The surface that the binder covers is made of short stretches of helix and their adjoining loops, with polar and hydrophobic side chains lying close together. It belongs to an XRE family transcriptional regulator from Kurthia, and the sequence shown may be a single domain of that protein. The binder is a 68-residue minibinder with two helices joined by a loop.

Target sequence: MNREEIIQIVSEKIKLIRTENSYTQDQMADIVGISKKTLVQIEKQRIACGWNVAVTICALFRDSTILQNVMGGDPLEVIELTAHDCITRPMKTTPNTNVWWKTLEETTAYRLQQNLLSHHYRIVDTEGFRIFTSFDEPLTRDHYAKIQ

Starting binder sequence: MSEEEEKEFDFLSDRIEAHSVAIQQNIDALKEFPGILTKENKLFFLNRIEKSTKKIKEIIAEQKKLLA

Here is the predicted structure of the unmutated complex.
């Protein structure tokens, strides 16, 4: 999943995300930091949102069911990986988010997984921590081999 | 209904639409990932559907009050 795909997703879903959260157009425009006129044009699909709007939506509405179900559970992780080759910061996964991930390989210590919607990869340990994630399959597989 | 009440009614309809889309997305997830989902995963999607359904019921009650 790339920047252009994320812009398209957010542009298509922004009205649903707004109304899911019971925000008026005035409230949503203020939250996102754009004019009401601009928000109306995006919602009518007359223009695409800017990248900064897409990032803001993914950050501030990360718990939106609509957004999670199209981006594979964690919109912020996807956004972060558009900027960085990988994330190595350990993060505790939640059991409910495992629905978005298929296991490609498993050892006694680690699992290599791929996201079903965004198609990025991760390595999780037996304590339920994601210890590595990337869109780059060779980079992730090399890391997976090294940490065994 | 007043113009203000009509605008409120239409906003409530837009909110119903958003929750309806969320329900459909959770249903699609149950159907798209056969054989991958555990019992716990299926319960997760069912609980999200139930939460959205409860919200729609609340919104409909608000719309009915505007029509009274």
């Amino acid at each position: 999943m790339n920047r252009e795909e994320i812009i398209q997703i957010v542009s298509e879903k922004i009205k649903l995300i707004r109304t899911e959260n019971s925000y008026t157009q005035d409230q949503m425009a203020d939250i996102v930091g754009i004019s009401k006129k601009t928000l109306v044009q995006i919602e009518k699909q007359r223009i695409a949102c800017g990248w900064n709007v897409a990032v803001t939506i993914c950050a501030l509405f990360r718990d939106s069911t609509i957004l999670q179900n199209v981006m594979g559970g964690d919109p912020l992780e996807v956004i972060e990986l558009t900027a960085h080759d990988c994330i190595t910061r350990p993060m505790k996964t939640t059991p409910n988010t495992n629905v978005w991930w298929k296991t490609l390989e498993e050892t006694t210590a680690y699992r290599l997984q791929q996201n079903l919607l965004s198609h990025h990869y991760r390595i999780v340990d037996t304590e339920g921590f994601r210890i590595f994630t990337s869109f780059d399959e060779p980079l992730t597989r090399d890391h997976y081999a090294k940490i065994q | 209904m007043s113009e203000e009440e009509e605008k409120e009614f239409d906003f409530l309809s837009d909110r119903i639409e958003a929750h309806s889309v969320a329900i459909q997305q959770n249903i699609d997830a149950l159907k798209e990932f056969p054989g991958i989902l555990t019992k716990e995963n299926k319960l997760f999607f069912l609980n999200r559907i139930e939460k959205s359904t409860k919200k729609i019921k609340e919104i409909i009650a608000e719309q009915k009050k505007l029509l009274a």

All structures here are computed, as is every verdict on whether binding rises, falls or holds; nothing is measured.

In the starting model, the binder's first helix runs along target residues Lys15, Leu16, Thr19, Glu20, Ser22 and Tyr23, then continues past Thr65, Ile66 and Asn69. Binder Phe33, in the connecting loop, reaches target Leu116. The second helix faces target Asn96, Val99 and Trp100, and also meets Thr65 and Asn69. Each round makes one or more substitutions in the best design so far, called the incumbent, and is judged against it. Substitutions always refer to the binder.

Round 1 tests p.His19Ala in the first helix, and predicted binding is reduced. Binder His19 only grazes target Glu20, yet with alanine in its place the complex can no longer be modelled with confidence. So light a contact does not readily explain the result, although the imidazole may offer a polar partner to the carboxylate that a methyl group cannot. The starting design remains the incumbent.

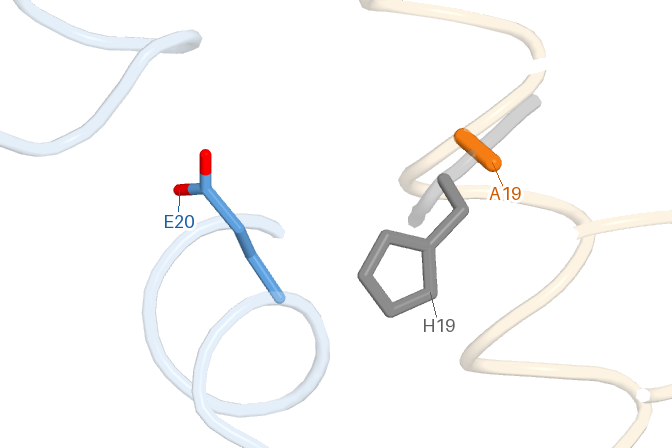
The p.His19Ala substitution beside target Glu20, with the old side chain in gray, the new one in orange and the target in blue. Each close-up shows one of several predicted models, with close polar atoms joined by dashes; the text follows the consensus of the predictions, so the two can differ.

Round 2 combines p.Phe11Val and p.Ala18Ile, both in the first helix, and the pair is expected to hurt a great deal. In the incumbent, Phe11 rests against target Ser22 and Tyr23, while Ala18 sits among target Leu16, Thr19 and Glu20. The variant has no reliable docked position. Valine may be too short to replace the ring, isoleucine may be too bulky for the alanine's space, and both branch at the beta carbon, which suits a helix less well than alanine does. Their effects cannot be separated, and both are discarded.

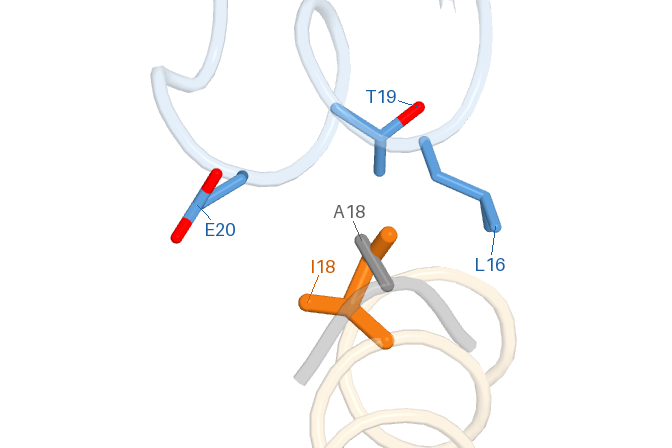
The p.Ala18Ile substitution with target Leu16, Thr19 and Glu20.

In round 3, p.Arg48Leu alters the second helix, and the modelled interaction gets weaker. Binder Arg48 lies against target Thr65 and hydrogen-bonds to target Asn69. Leucine retains some hydrocarbon bulk but is shorter and has no side-chain donor, which may be why the binder's placement becomes uncertain. Arginine stays.

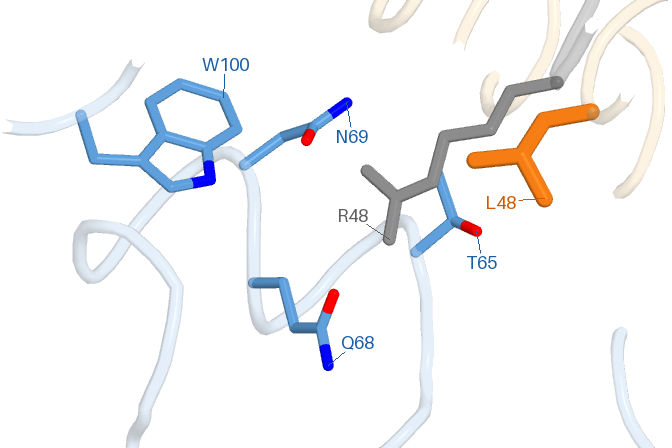
The p.Arg48Leu substitution with target Thr65, Gln68, Asn69 and Trp100.

Round 4 tries p.Arg48Tyr at the same position, and predicted binding is sharply reduced. Again no trustworthy complex emerges to replace the arginine's contacts with target Thr65 and Asn69. Tyrosine is large and can donate a hydrogen bond, but its hydroxyl is fixed to a rigid ring. Together, the leucine and tyrosine results suggest that this polar patch suits a long, flexible side chain with a charged, hydrogen-donating tip. The incumbent is unchanged.

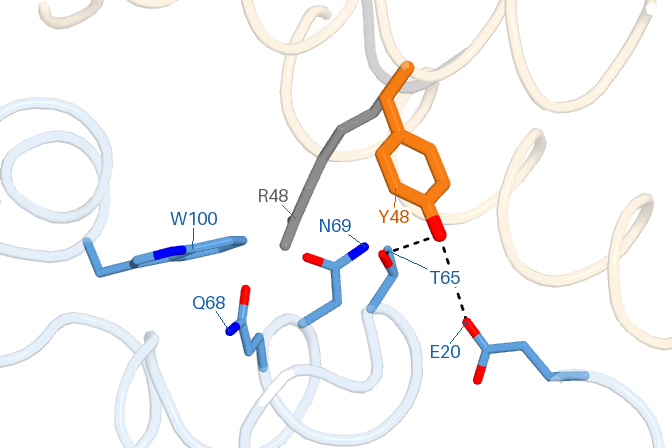
The p.Arg48Tyr substitution with target Glu20, Thr65, Gln68, Asn69 and Trp100.

Round 5 pairs p.Phe11Arg in the first helix with p.Phe45Ile in the second, and the modelled interaction gets much weaker. The original rings serve separate parts of the site: Phe11 covers target Ser22 and Tyr23, and Phe45 covers target Val99 and Trp100. Arginine brings charge where there was a nonpolar face, and isoleucine is hydrophobic but smaller and not flat. Either could be responsible, and the variant's position is too uncertain to show which. Neither is kept.

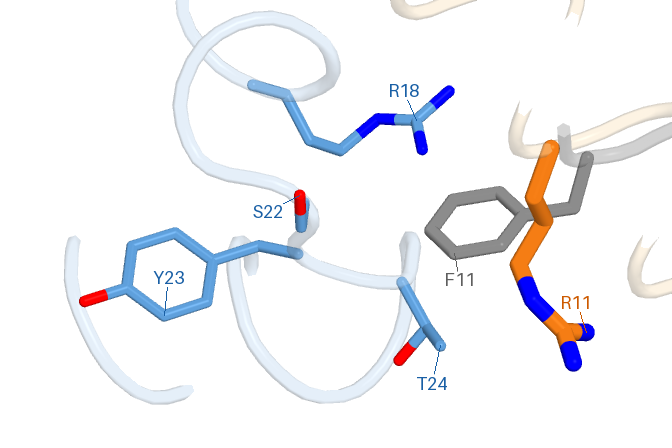
The p.Phe11Arg substitution with target Arg18, Ser22, Tyr23 and Thr24.

With p.Ala29Phe, near the end of the first helix, round 6 improves predicted binding. Binder Ala29 makes no consistent contact with the target, whereas the phenylalanine reaches target Asn69, Trp100 and Leu117. One turn away, binder Gln25 also gains a hydrogen bond to Asn69. The ring probably fills space that the methyl group leaves empty, burying nonpolar surface beside the tryptophan and leucine. This design becomes the incumbent.

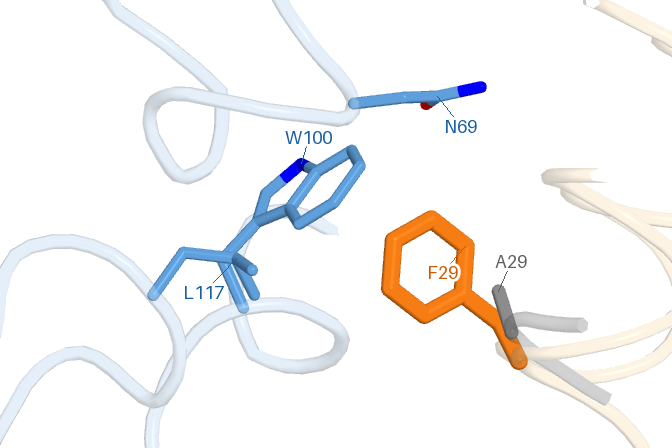
The p.Ala29Phe substitution with target Asn69, Trp100 and Leu117.

Round 7 introduces p.Ala18Gln in the first helix and p.Glu40Tyr in the second, a combination expected to hurt badly. Binder Ala18 is closely surrounded by target Leu16, Thr19 and Glu20, while Glu40 has no lasting contact with the target. The variant cannot be placed with confidence. As with isoleucine in round 2, a larger residue at position 18 may hold the helix away from the target, but each comes with a second substitution, so crowding remains an inference. The pair is dropped.

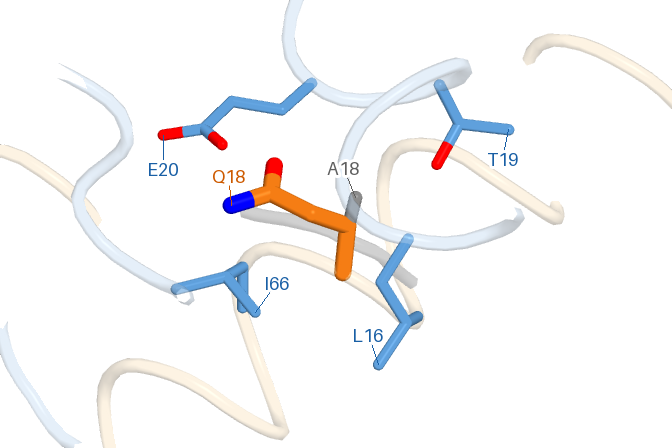
The p.Ala18Gln substitution with target Leu16, Thr19, Glu20 and Ile66.

Round 8 makes p.Phe33Val in the loop and p.Phe44Asp in the second helix, and predicted binding falls steeply. Valine only brushes target Leu116, against which Phe33 rests. Aspartate keeps the contact that Phe44 makes with target Asn96 but loses target Val99. Binder Arg48 also comes away from target Thr65, Gln68 and Asn69, so the disturbance spreads beyond the substituted residues. Replacing broad rings with a short branch and a carboxylate plausibly leaves this hydrophobic region poorly covered, though the share of each is unknown. Both phenylalanines stay.

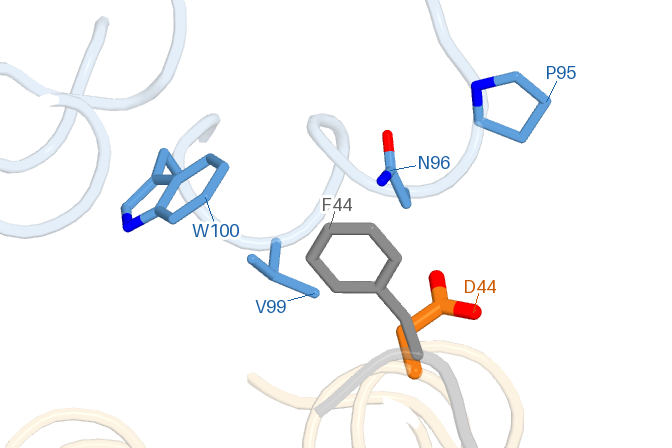
The p.Phe44Asp substitution with target Pro95, Asn96, Val99 and Trp100.

In round 9, p.Asn41Gly, early in the second helix, is expected to help. Binder Asn41 lies against target Val99, and glycine keeps only a faint contact there. Meanwhile binder Phe44 gains contact with target Trp100. Glycine usually destabilizes a helix, but here removing a polar side chain from beside the valine may let the neighbouring ring settle closer to the target. The new incumbent carries Phe29 and Gly41.

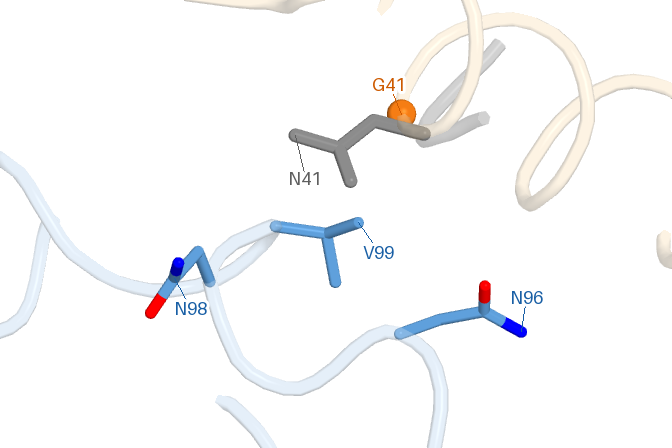
The p.Asn41Gly substitution with target Asn96, Asn98 and Val99.

Round 10 applies p.Phe29Tyr and p.Phe44Tyr, one in each helix, and the modelled interaction gets stronger. Tyr29 stays against target Trp100 and gives up Leu117, but it lies against target Asn69 and hydrogen-bonds to that residue's backbone. Tyr44 retains the contacts with target Asn96, Val99 and Trp100 and adds a hydrogen bond to Trp100. The gain comes despite the loss of a salt bridge between binder Asp14 and target Lys15. Tyrosine seems to suit these sites because it preserves the ring while supplying a hydroxyl to a nearby polar group, though neither substitution can be credited alone. Both join Gly41 in the incumbent.

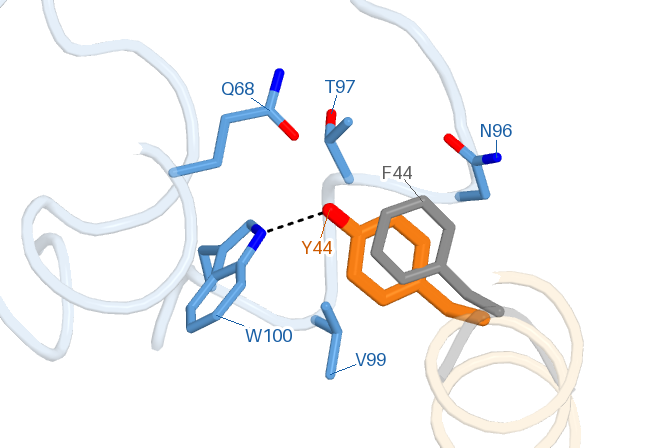
The p.Phe44Tyr substitution with target Gln68, Asn96, Thr97, Val99 and Trp100.

Round 11 changes neighbours in the first helix with p.Asp14Gln and p.Arg15Tyr, and predicted binding is greatly reduced. Asp14 rests on target Thr19, whereas glutamine only skims target Lys15, Arg18 and Thr19. Tyrosine keeps the contacts of Arg15 with target Thr19 and Ser22 but not its hydrogen bond to Ser22. Binder Phe11 loses target Ser22 and Tyr23, and binder Phe33 loses target Val99. Gains further along the helix, from His19 to the backbone of target Glu20 and from Val21 to target Ile66, do not compensate. The pair appears to unseat the early part of the helix and is set aside.

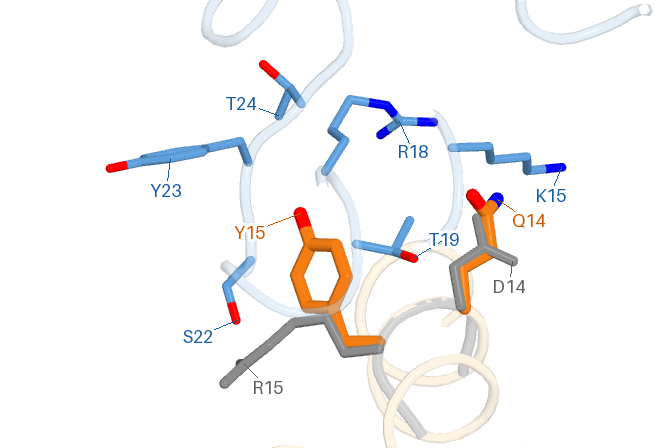
The p.Arg15Tyr and p.Asp14Gln substitutions with target Lys15, Arg18, Thr19, Ser22, Tyr23 and Thr24.

In round 12, p.Tyr29Ala accompanies p.Leu37Trp in the loop, and the modelled interaction weakens greatly. Alanine forfeits the tyrosine's contacts with target Asn69 and Trp100, and binder Gln25 loses its hydrogen bond to Asn69. Trp37 lies against target Val99 and Leu116, where leucine scarcely reaches Val99, but binder Phe33 loses that valine. The salt bridge from binder Asp14 to target Lys15 returns without rescuing the design. Round 6 makes the missing ring at position 29 a likely cause, while the tryptophan's own effect is unresolved. The incumbent stands.

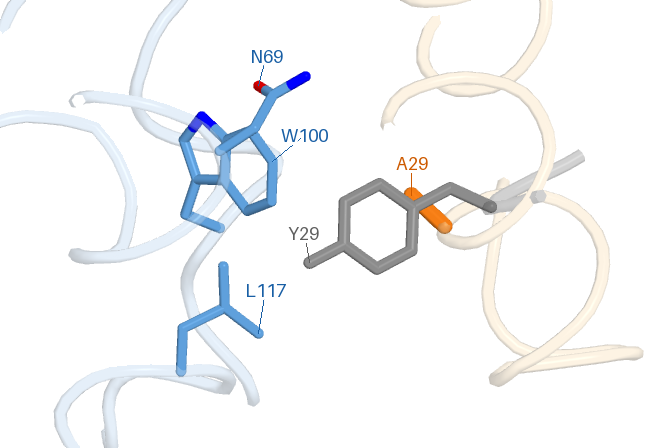
The p.Tyr29Ala substitution with target Asn69, Trp100 and Leu117.

Round 13 brings p.Asp10Glu and p.Tyr29Pro into the first helix, and together they are expected to hurt severely. Neither acidic residue at position 10 engages the target consistently. Proline makes only slight contact with target Trp100 and loses the tyrosine's bond to the Asn69 backbone. Binder Gln25 exchanges its hydrogen bond to Asn69 for one involving backbone, Arg48 gains a bond to target Thr65, and Phe11 and Phe33 lose target Thr24 and Val99, respectively. Proline is the likelier cause, since it removes the aromatic surface and lacks the backbone NH that a helix uses, but it is not tested alone. Neither substitution is retained.

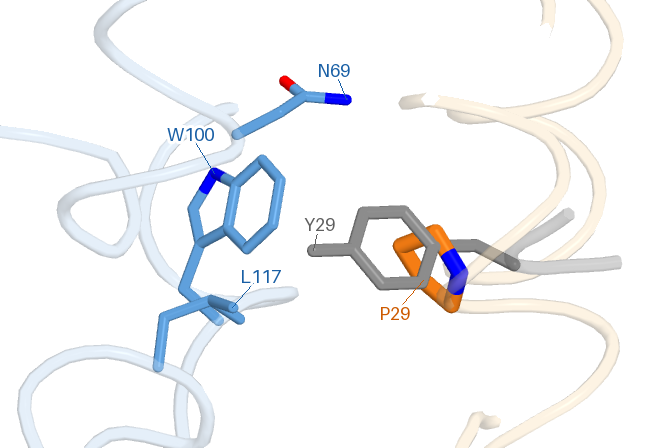
The p.Tyr29Pro substitution with target Asn69, Trp100 and Leu117.

Round 14 makes p.Phe11His, and predicted binding is reduced. Binder Phe11 lies against target Ser22, Tyr23 and Thr24, while histidine only grazes these and target Arg18. Its smaller, more polar ring probably covers the loop less well. A preference for a broad nonpolar face would also fit the paired valine and arginine substitutions of rounds 2 and 5. Phe11 remains.

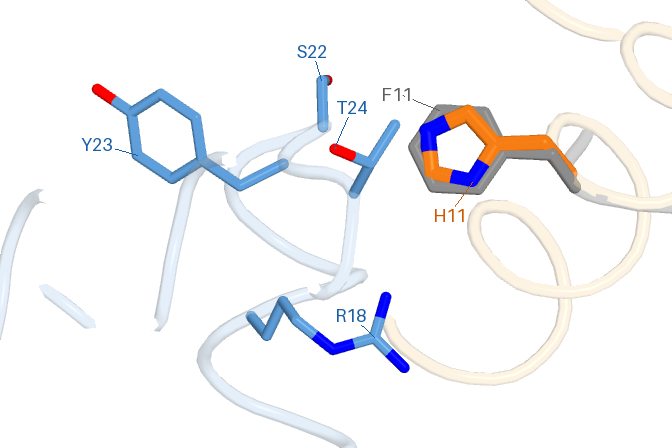
The p.Phe11His substitution with target Arg18, Ser22, Tyr23 and Thr24.

With p.Phe45His in round 15, the modelled interaction gets far weaker. Histidine keeps the phenylalanine's contact with target Trp100 but loses Val99. Binder Tyr29 leaves target Asn69 for Leu117 and the backbone of Val99, binder Asn26 loses its hydrogen bond to Asn69, and binder Ile36 meets target Leu116. Phe45 therefore seems both to cover a hydrophobic patch and to help hold the first helix in place, a role that the isoleucine of round 5 may also fill poorly. The substitution is rejected.

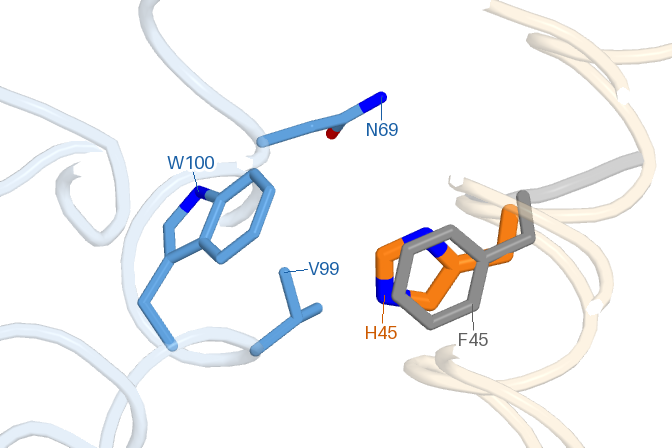
The p.Phe45His substitution with target Asn69, Val99 and Trp100.

Round 16 tests p.Tyr29Trp, which is expected to hurt. Tryptophan preserves the contacts with target Asn69 and Trp100, including the backbone hydrogen bond, and extends to target Leu116 and Leu117. Other binder residues gain contacts too, with Gln25 meeting target Ile66, Ile36 meeting Leu116 and Arg48 meeting Trp100. However, Gln25 loses its hydrogen bond to Asn69, and binder Phe33 loses target Val99 and Trp100. The larger ring may win its extra surface by displacing well-placed neighbours. Tyr29 is kept.

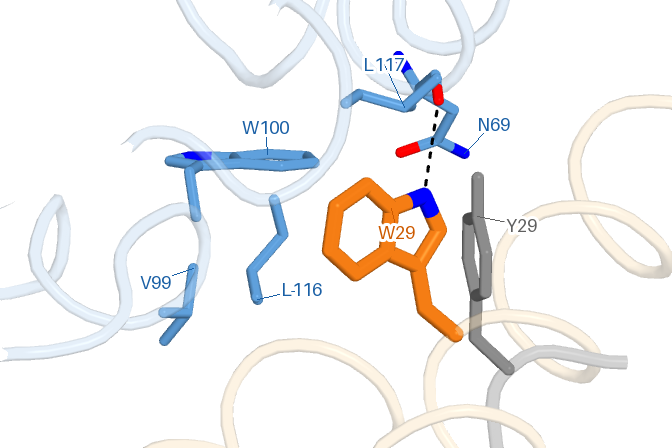
The p.Tyr29Trp substitution with target Asn69, Val99, Trp100, Leu116 and Leu117.

The best design overall is the incumbent from round 10, which differs from the start by p.Ala29Tyr, p.Asn41Gly and p.Phe44Tyr. Its predicted binding is greatly improved over the starting design, and its interface is modelled with confidence.

Final binder sequence: MSEEEEKEFDFLSDRIEAHSVAIQQNIDYLKEFPGILTKEGKLYFLNRIEKSTKKIKEIIAEQKKLLA

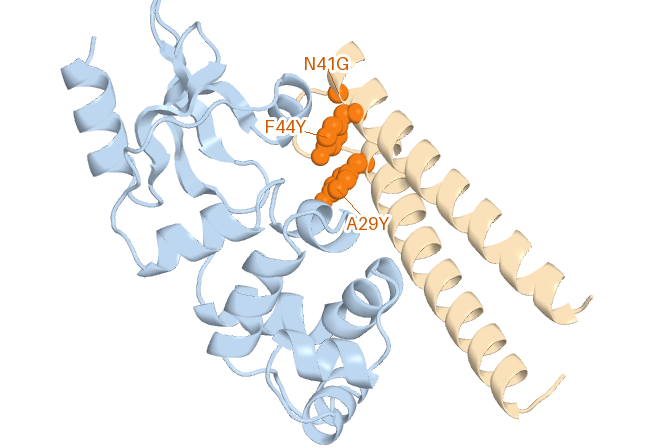
The whole final complex, with the target in pale blue, the binder in pale orange and the side chains that differ from the start as orange spheres.

The predictions favor a binder that gathers aromatic rings around target Val99 and Trp100. Binder position 29 does best with tyrosine, which also bonds to the Asn69 backbone; phenylalanine improves on alanine there, but tryptophan appears too large. Tyr44, supported jointly with Tyr29, adds a hydrogen bond to Trp100. Phe45 and Phe33 complete the cluster, with Phe33 also covering target Leu116, and glycine is preferred to asparagine at nearby position 41.

The polar patch of target Thr65, Gln68 and Asn69 favors arginine at binder position 48, with Gln25 and Asn26 also bonding to Asn69. Toward the other end of the site, the models favor phenylalanine at position 11 against the target's Ser22 to Thr24 loop, and histidine over alanine at position 19. Paired substitutions give more tentative support to keeping Asp14 and Arg15 beside target Thr19, and a small residue at position 18.

The predictions argue against shrinking the interface rings or replacing them with histidine or charged residues, against leucine or tyrosine in place of Arg48, and against added bulk that disturbs the hydrogen bonds to target Asn69.